Interviewer: The target is prefoldin subunit 1 from Anatidae.

Target sequence: MAAPVDLELKKAFTELQAKVIDTQQKVKLADIQIEQLSKTKKHAHLTDTEIMMLVDETRMYEGVGRMFILQSKGVIHNQLLEKQRIAEEKIKELEQKKSYLERSVKEAEDNIREMLMARRAQ

Starting minibinder: MWRVEPRKGANLIILKNDDGEVLVLFIPDDNEELLREIAEAAEEAAETDDEDAIVAAAEPLPEPLPE

In silico complex, binder last:
Amino acid sequence: MAAPVDLELKKAFTELQAKVIDTQQKVKLADIQIEQLSKTKKHAHLTDTEIMMLVDETRMYEGVGRMFILQSKGVIHNQLLEKQRIAEEKIKELEQKKSYLERSVKEAEDNIREMLMARRAQ
Amino acid sequence: MWRVEPRKGANLIILKNDDGEVLVLFIPDDNEELLREIAEAAEEAAETDDEDAIVAAAEPLPEPLPE
């Protein structure tokens, strides 16, 4: 008879390996999204800085769909502030998602460690 | 004569003329390629010395219809 295989431990380890791989993929995607959002935030901030240096009478056109419309400095400024705020909120959400994924892997590792310690006590 | 002023990292195309007037085109999309295309079109149209012509030339073209 082959030596007993600890099927519970083997299953837990297999599930951990799958969880680690899945988590790595999700973290990579989140990092890409965070970088894109950070770039959007930086460009919106710089654009707002440039606009706020202009005199209020400056003729400003905003691209809307396939045309430019005459737009006020204040409206563009508020749009840029809102764009930065939304990007910051999305970055925070992605960072929280990454933190949750890391904790989930840590918990799975702890469960396996507990199973190993229980077997050693036997 | 209108001239495009270089701006890096901002979603703006800024033109100034010999009288010191400023014209701004704000592109809300974070698309570097589109910004470059619009800037090139505005620069070509700037030779006309006509603000309305510059704005019209810079407007994104409609997508071609399938034939």

Designer: All structures and outcomes here are computed predictions, not laboratory measurements.

Interviewer: What does V55K do to the binder?

Designer: It ranks worse than the starting design. Val55, in the second helix, rests against the target's Tyr61 and Phe68. Lysine keeps both contacts, but binder Ile38 loses Phe68. A charged side chain probably suits this aromatic patch less well than a compact, nonpolar one.

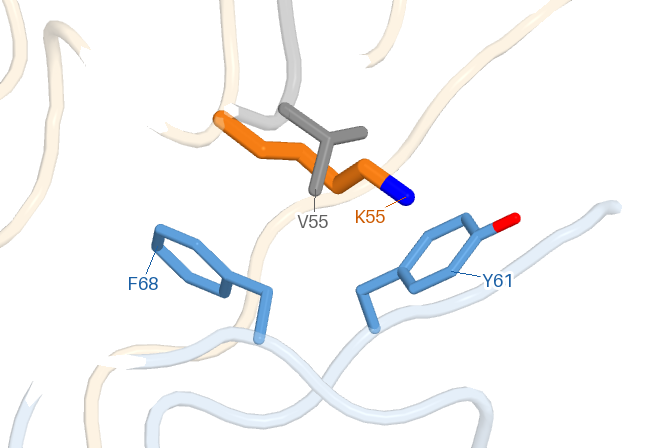
V55K beside target Tyr61 and Phe68, with the old side chain gray, the new one orange and target residues blue. In every panel, a dashed line is a polar contact in that particular model; the text counts only contacts that most of the models share.

Interviewer: And P66Y?

Designer: The ranking is essentially unchanged. Neither proline nor tyrosine at this loop position makes lasting contact with the target, so the starting design remains the current lead.

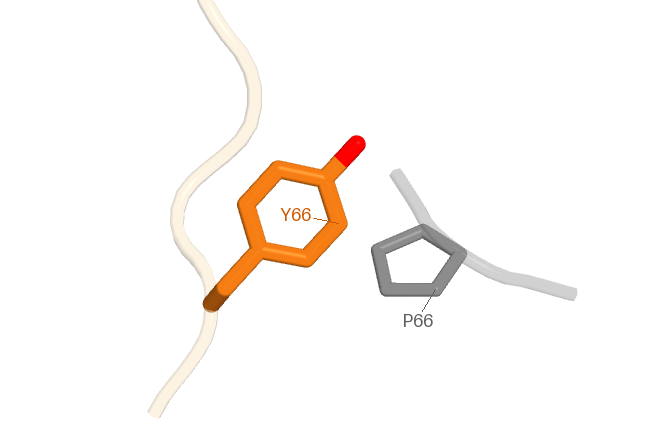
P66Y, with the old binder laid onto the new pose and no target residue near enough to draw.

Interviewer: How does L12V fare?

Designer: It is expected to enhance affinity and becomes the current lead. Leu12, on the second strand, touches the target's Thr47, Glu50 and Ile51, whereas valine reaches only Thr47. Meanwhile, binder Val22 gains target Leu54, and binder Glu51 settles against target Tyr61. The smaller, strand-friendly side chain may let the rest of the binder sit more snugly.

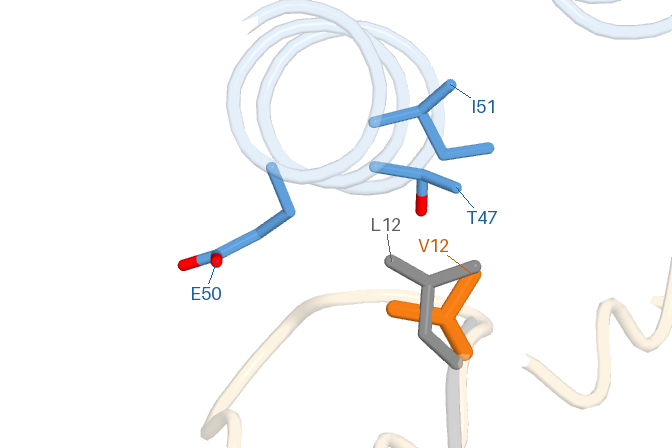
L12V with target Thr47, Glu50 and Ile51.

Interviewer: What about L23P?

Designer: That variant ranks far worse, and the prediction cannot place it reliably. Leu23 lies against the target's Arg59 and Tyr61, within the binder's third strand, which pairs with a target strand. Proline lacks a backbone NH and restricts the chain's geometry, so it plausibly distorts that strand.

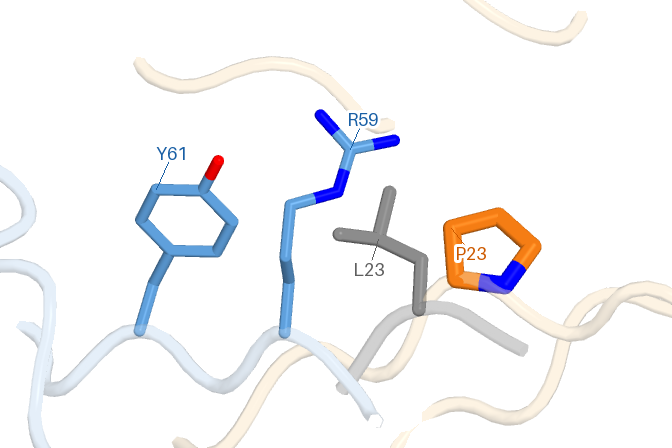
L23P with target Arg59 and Tyr61.

Interviewer: What happens with L61M?

Designer: Predicted affinity stays about the same. The binder's Leu61, in a loop, only grazes target Arg66, and methionine finds no regular partner. The substitution is not kept.

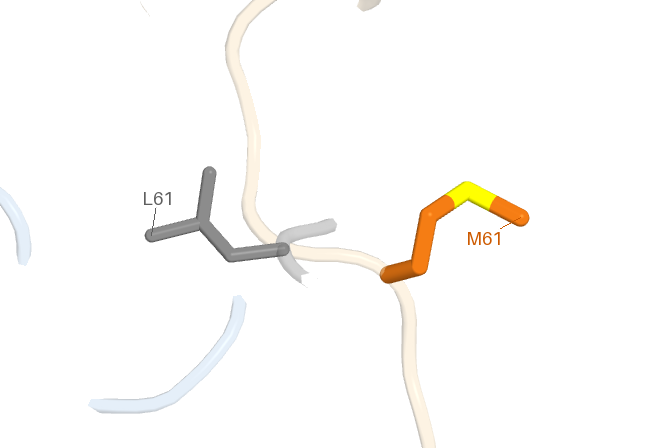
L61M, with no target residue close enough to show.

Interviewer: Suppose R7K and V55Y come together.

Designer: The pair is predicted to destabilize the complex greatly. Lys7 preserves the loop arginine's salt bridge to target Glu50. Tyr55 hydrogen bonds to target Arg59 but gives up valine's contacts with Tyr61 and Phe68, and binder Glu51 loses its hydrogen bond to Tyr61. The ring may be too bulky here, though neither substitution is tested alone.

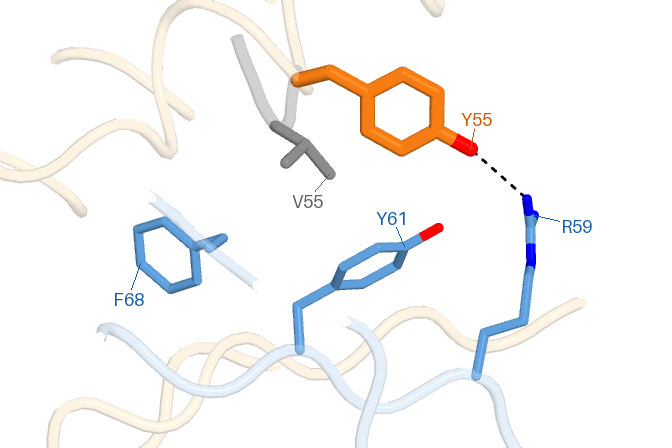
V55Y with target Arg59, Tyr61 and Phe68.

Interviewer: And D30N with E59I?

Designer: This is expected to be a weaker binder. Asp30, in a loop, hydrogen bonds to the target's Thr40 and His43, while asparagine keeps only His43. In the second helix, isoleucine touches target Arg66 and Met67 but loses Phe68, whose backbone Glu59 hydrogen bonds to. Either loss could be responsible.

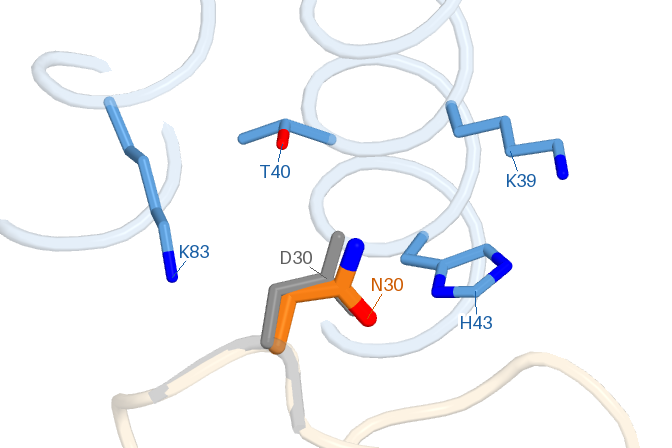
D30N with target Lys39, Thr40, His43 and Lys83.

Interviewer: How do L23Q and E63K compare with the current lead?

Designer: They rank worse. Gln23 still meets the target's Arg59 but loses Tyr61, and binder Glu59 loses its hydrogen bond to Phe68. The binder's loop position 63 goes from brushing target Arg66 to no stable contact. Removing nonpolar leucine from the tyrosine ring seems the likelier cause.

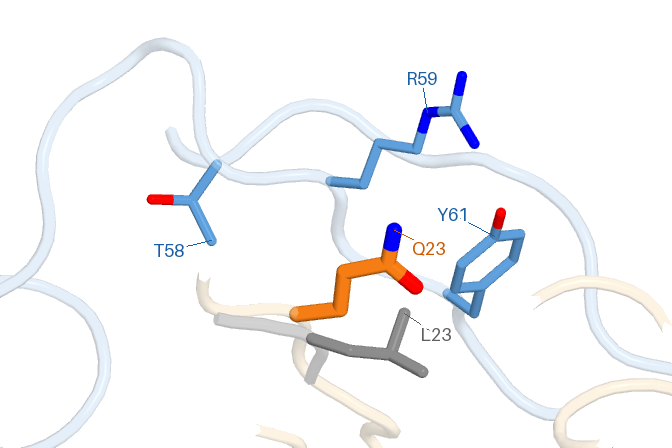
L23Q with target Thr58, Arg59 and Tyr61.

Interviewer: What does F26R do?

Designer: It is expected to reduce affinity. Phe26, on the third strand, nestles among the target's Thr47, Glu62, Ile76 and Leu80. Arginine retains the backbone hydrogen bonds to Tyr61 and Gly63, and adds a salt bridge to Glu62 and a hydrogen bond to Gln79. However, it loses Thr47 and Leu80, and binder Asn11 loses its bond to Thr47. Polar gains apparently cannot replace a ring in this partly hydrophobic site.

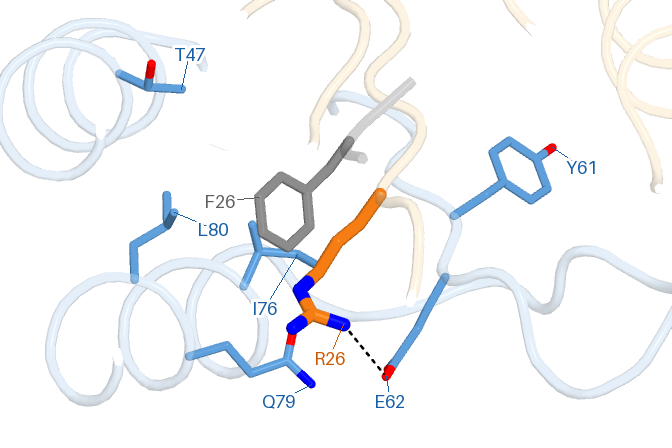
F26R with target Thr47, Tyr61, Glu62, Ile76, Gln79 and Leu80.

Interviewer: And F26W together with E63R?

Designer: That variant ranks better, so both substitutions join L12V in the current lead. Trp26 keeps the backbone bonds and its contacts with target Glu62, Ile76 and Leu80, trading Thr47 for Gln79. Binder Asp30 also gains a hydrogen bond to the backbone of target Thr40. Arg63 has no consistent partner, so the broader ring is the probable contributor, although it is not isolated.

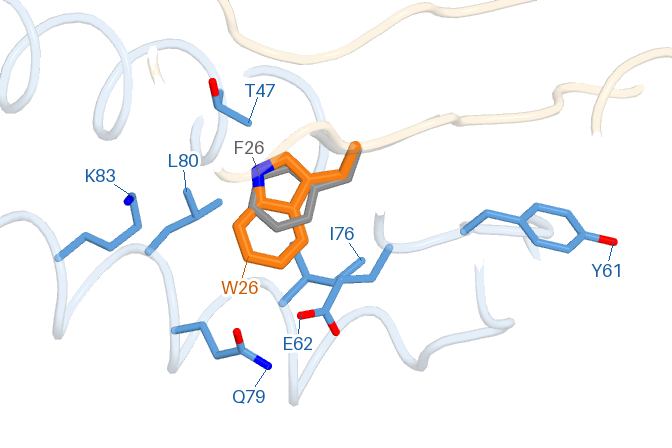
F26W with target Thr47, Tyr61, Glu62, Ile76, Gln79, Leu80 and Lys83.

Interviewer: What comes of G9Y and V22I?

Designer: A much weaker binder is expected. Ile22, on the third strand, keeps valine's contacts with target Leu54 and Thr58. Where Gly9 only skims the target, tyrosine leans on Leu46 and Glu50 and hydrogen bonds to the latter. Yet binder Ala10 loses Leu46 and Thr47, and Asn11 loses its backbone bond to Thr47. The new bulk may push this loop out of place.

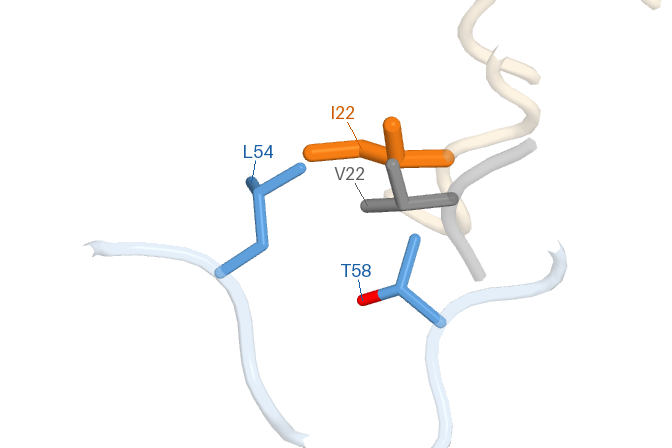
V22I with target Leu54 and Thr58.

Interviewer: How about E51P with R63E?

Designer: The ranking hardly moves. The binder's Glu51, in the second helix, has a salt bridge to target Arg59 and a hydrogen bond to Tyr61. Proline loses both, but neighboring Asp52 takes over the salt bridge, which may compensate. Binder position 63 stays disengaged with either charge.

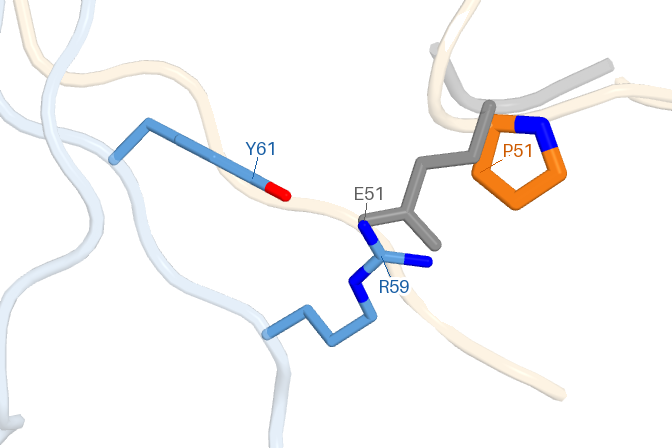
E51P with target Arg59 and Tyr61.

Interviewer: And L25F plus E59T?

Designer: They are predicted to destabilize the complex substantially. Phe25, on the third strand, touches the target's Tyr61 and Phe68 just as leucine does. The shorter Thr59 makes only glancing contacts and loses the hydrogen bond to Phe68's backbone, while binder Val55 also loses Phe68. Crowding by the ring, the missing bond, or both could explain it.

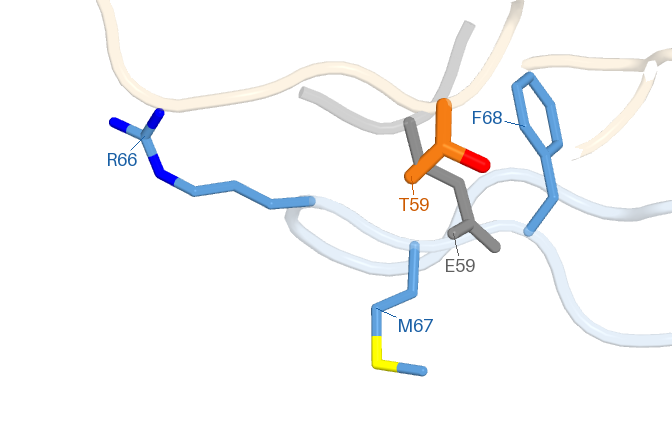
E59T with target Arg66, Met67 and Phe68.

Interviewer: What is the result of V12S and D30Y?

Designer: Little change in affinity is expected. In the current lead Val12 touches target Glu50, and serine hydrogen bonds to it instead. Tyr30 stays against target His43 but loses aspartate's hydrogen bonds, and binder Arg7 loses its salt bridge. New contacts, including a backbone bond from binder Gly9 to His43, may offset those losses. Neither substitution is kept.

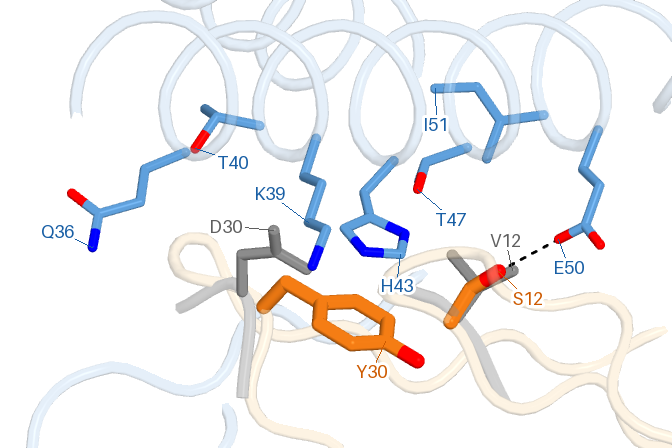
D30Y and V12S with target Gln36, Lys39, Thr40, His43, Thr47, Glu50 and Ile51.

Interviewer: What about E51P alone?

Designer: It ranks level with the current lead. Proline touches target Arg59, and binder Asp52 again supplies the salt bridge. Since the result is similar with arginine or glutamate at binder position 63, the earlier gain more likely comes from Trp26.

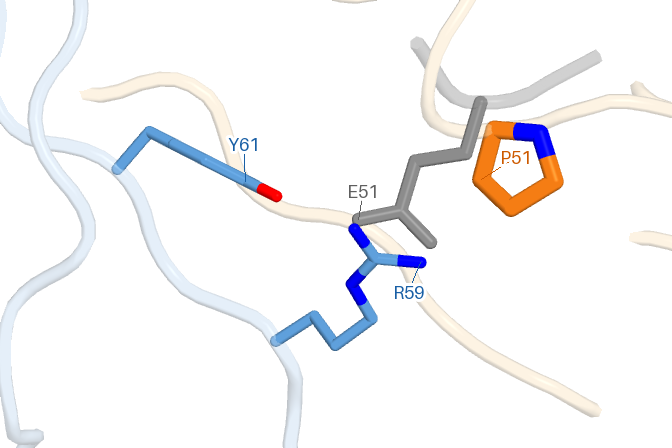
E51P beside target Arg59 and Tyr61.

Interviewer: How do R7Y and A10S fare?

Designer: They are expected to reduce affinity sharply. Tyr7 has no lasting target contact, so the salt bridge to Glu50 disappears. Ser10, in the same loop, keeps alanine's contacts with target Leu46 and Thr47 and adds a hydrogen bond to Glu50. That neutral bond seems a poor replacement for the charge pair, though serine may carry its own cost.

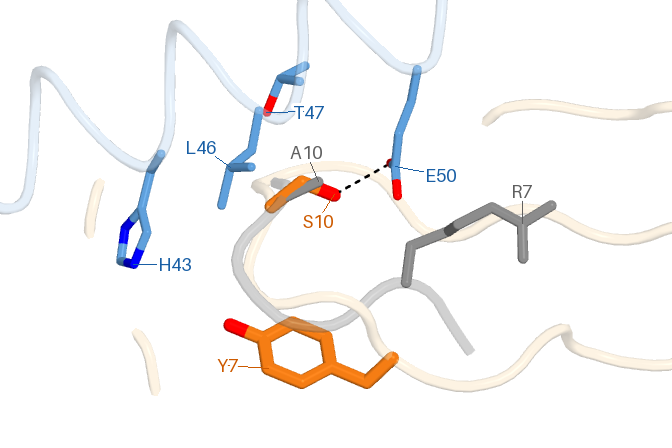
A10S and R7Y with target His43, Leu46, Thr47 and Glu50.

Interviewer: And R7T with E51W?

Designer: The variant ranks worse, and its pose shifts. Thr7 scarcely reaches target Glu50, and Trp51 leaves target Arg59 and Tyr61 behind. The backbones of binder Lys8 and Gly9 now bond to Glu50, while Ala10 and Asn11 lose Thr47. Removing salt bridges at two separate sites may let the binder slide.

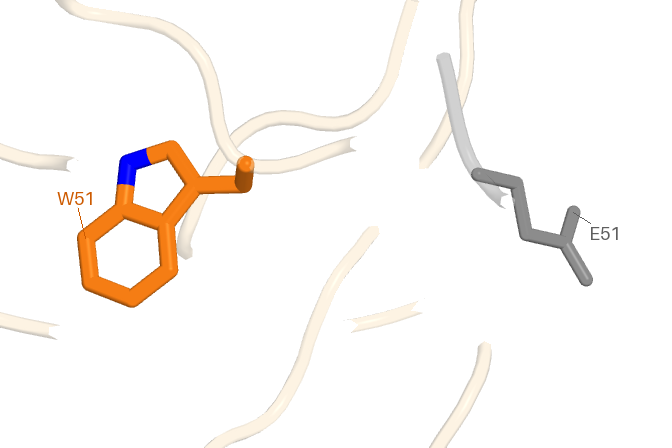
E51W, with the old binder overlaid on the new pose and no target residue within drawing range.

Interviewer: What happens with R7K and D30N?

Designer: A weaker binder is expected. Lys7 maintains the salt bridge to target Glu50. Asn30 still touches target His43 but loses aspartate's hydrogen bonds to it and to Thr40. That points toward Asn30, but Tyr30 loses the same bonds in a variant that holds its rank, so the contacts do not fully explain this.

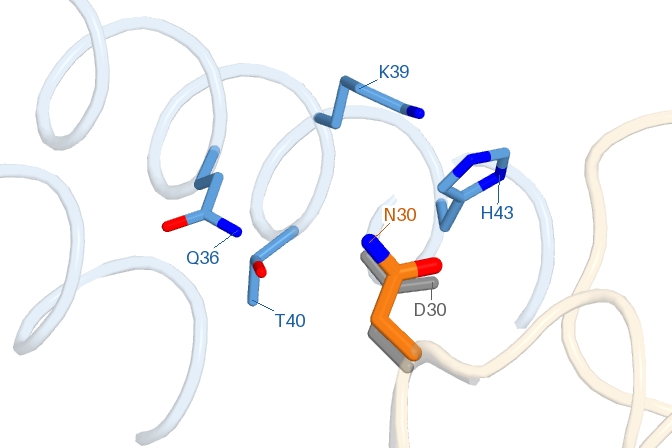
D30N with target Gln36, Lys39, Thr40 and His43.

Interviewer: And R7Y with R63T?

Designer: This pair is predicted to destabilize the complex. Tyr7 gives up the salt bridge to target Glu50 and merely brushes His43. Binder position 63 is out of contact before and after, so losing Arg7 is the more plausible cause.

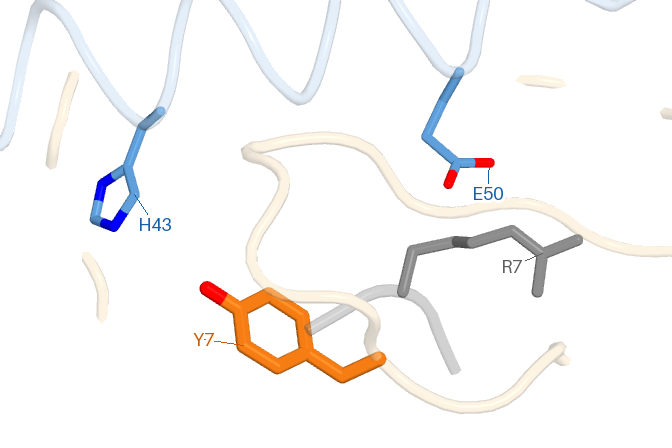
R7Y with target His43 and Glu50.

Interviewer: Which design is best overall?

Designer: The one carrying L12V, F26W and E63R. It ranks better than the start, and its interface is predicted with confidence.

Its sequence is: MWRVEPRKGANVIILKNDDGEVLVLWIPDDNEELLREIAEAAEEAAETDDEDAIVAAAEPLPRPLPE

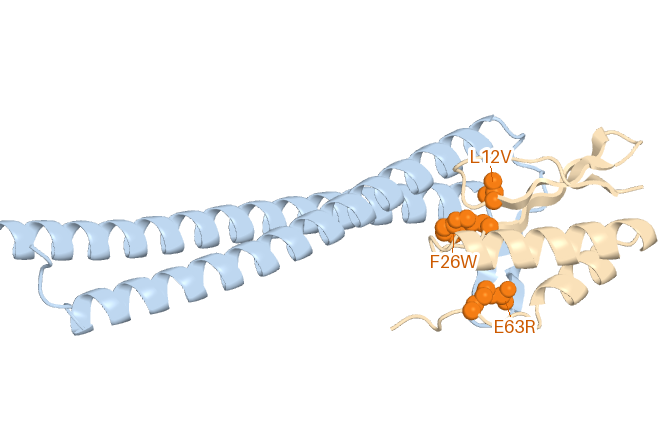
The whole final complex, with the target pale blue, the binder pale orange and side chains that differ from the start as orange spheres.

Interviewer: What does this target want from a binder?

Designer: The predictions favor an intact third strand, with the backbones of binder Val24 and Trp26 bonded to target Arg59, Tyr61 and Gly63. Binder position 26 suits a large aromatic reaching target Ile76 and Leu80. The target's Tyr61 and Phe68 appear to prefer modest nonpolar side chains, supplied by Leu23, Leu25 and Val55. At binder position 12, valine is favored over leucine.

Around that core, the predictions lean toward keeping the binder's Arg7 opposite target Glu50, Glu59 at the backbone of target Phe68, and a small Gly9 and Ala10, although that evidence comes from paired substitutions. Binder position 51 tolerates proline when Asp52 takes over its salt bridge, and positions 61, 63 and 66 seem to matter little.

The predictions disfavor proline at binder position 23, arginine at 26, and lysine or probably tyrosine at 55. Both variants with Asn30 also rank worse. New hydrogen bonds generally do not pay when they come at the expense of existing nonpolar contacts in the core.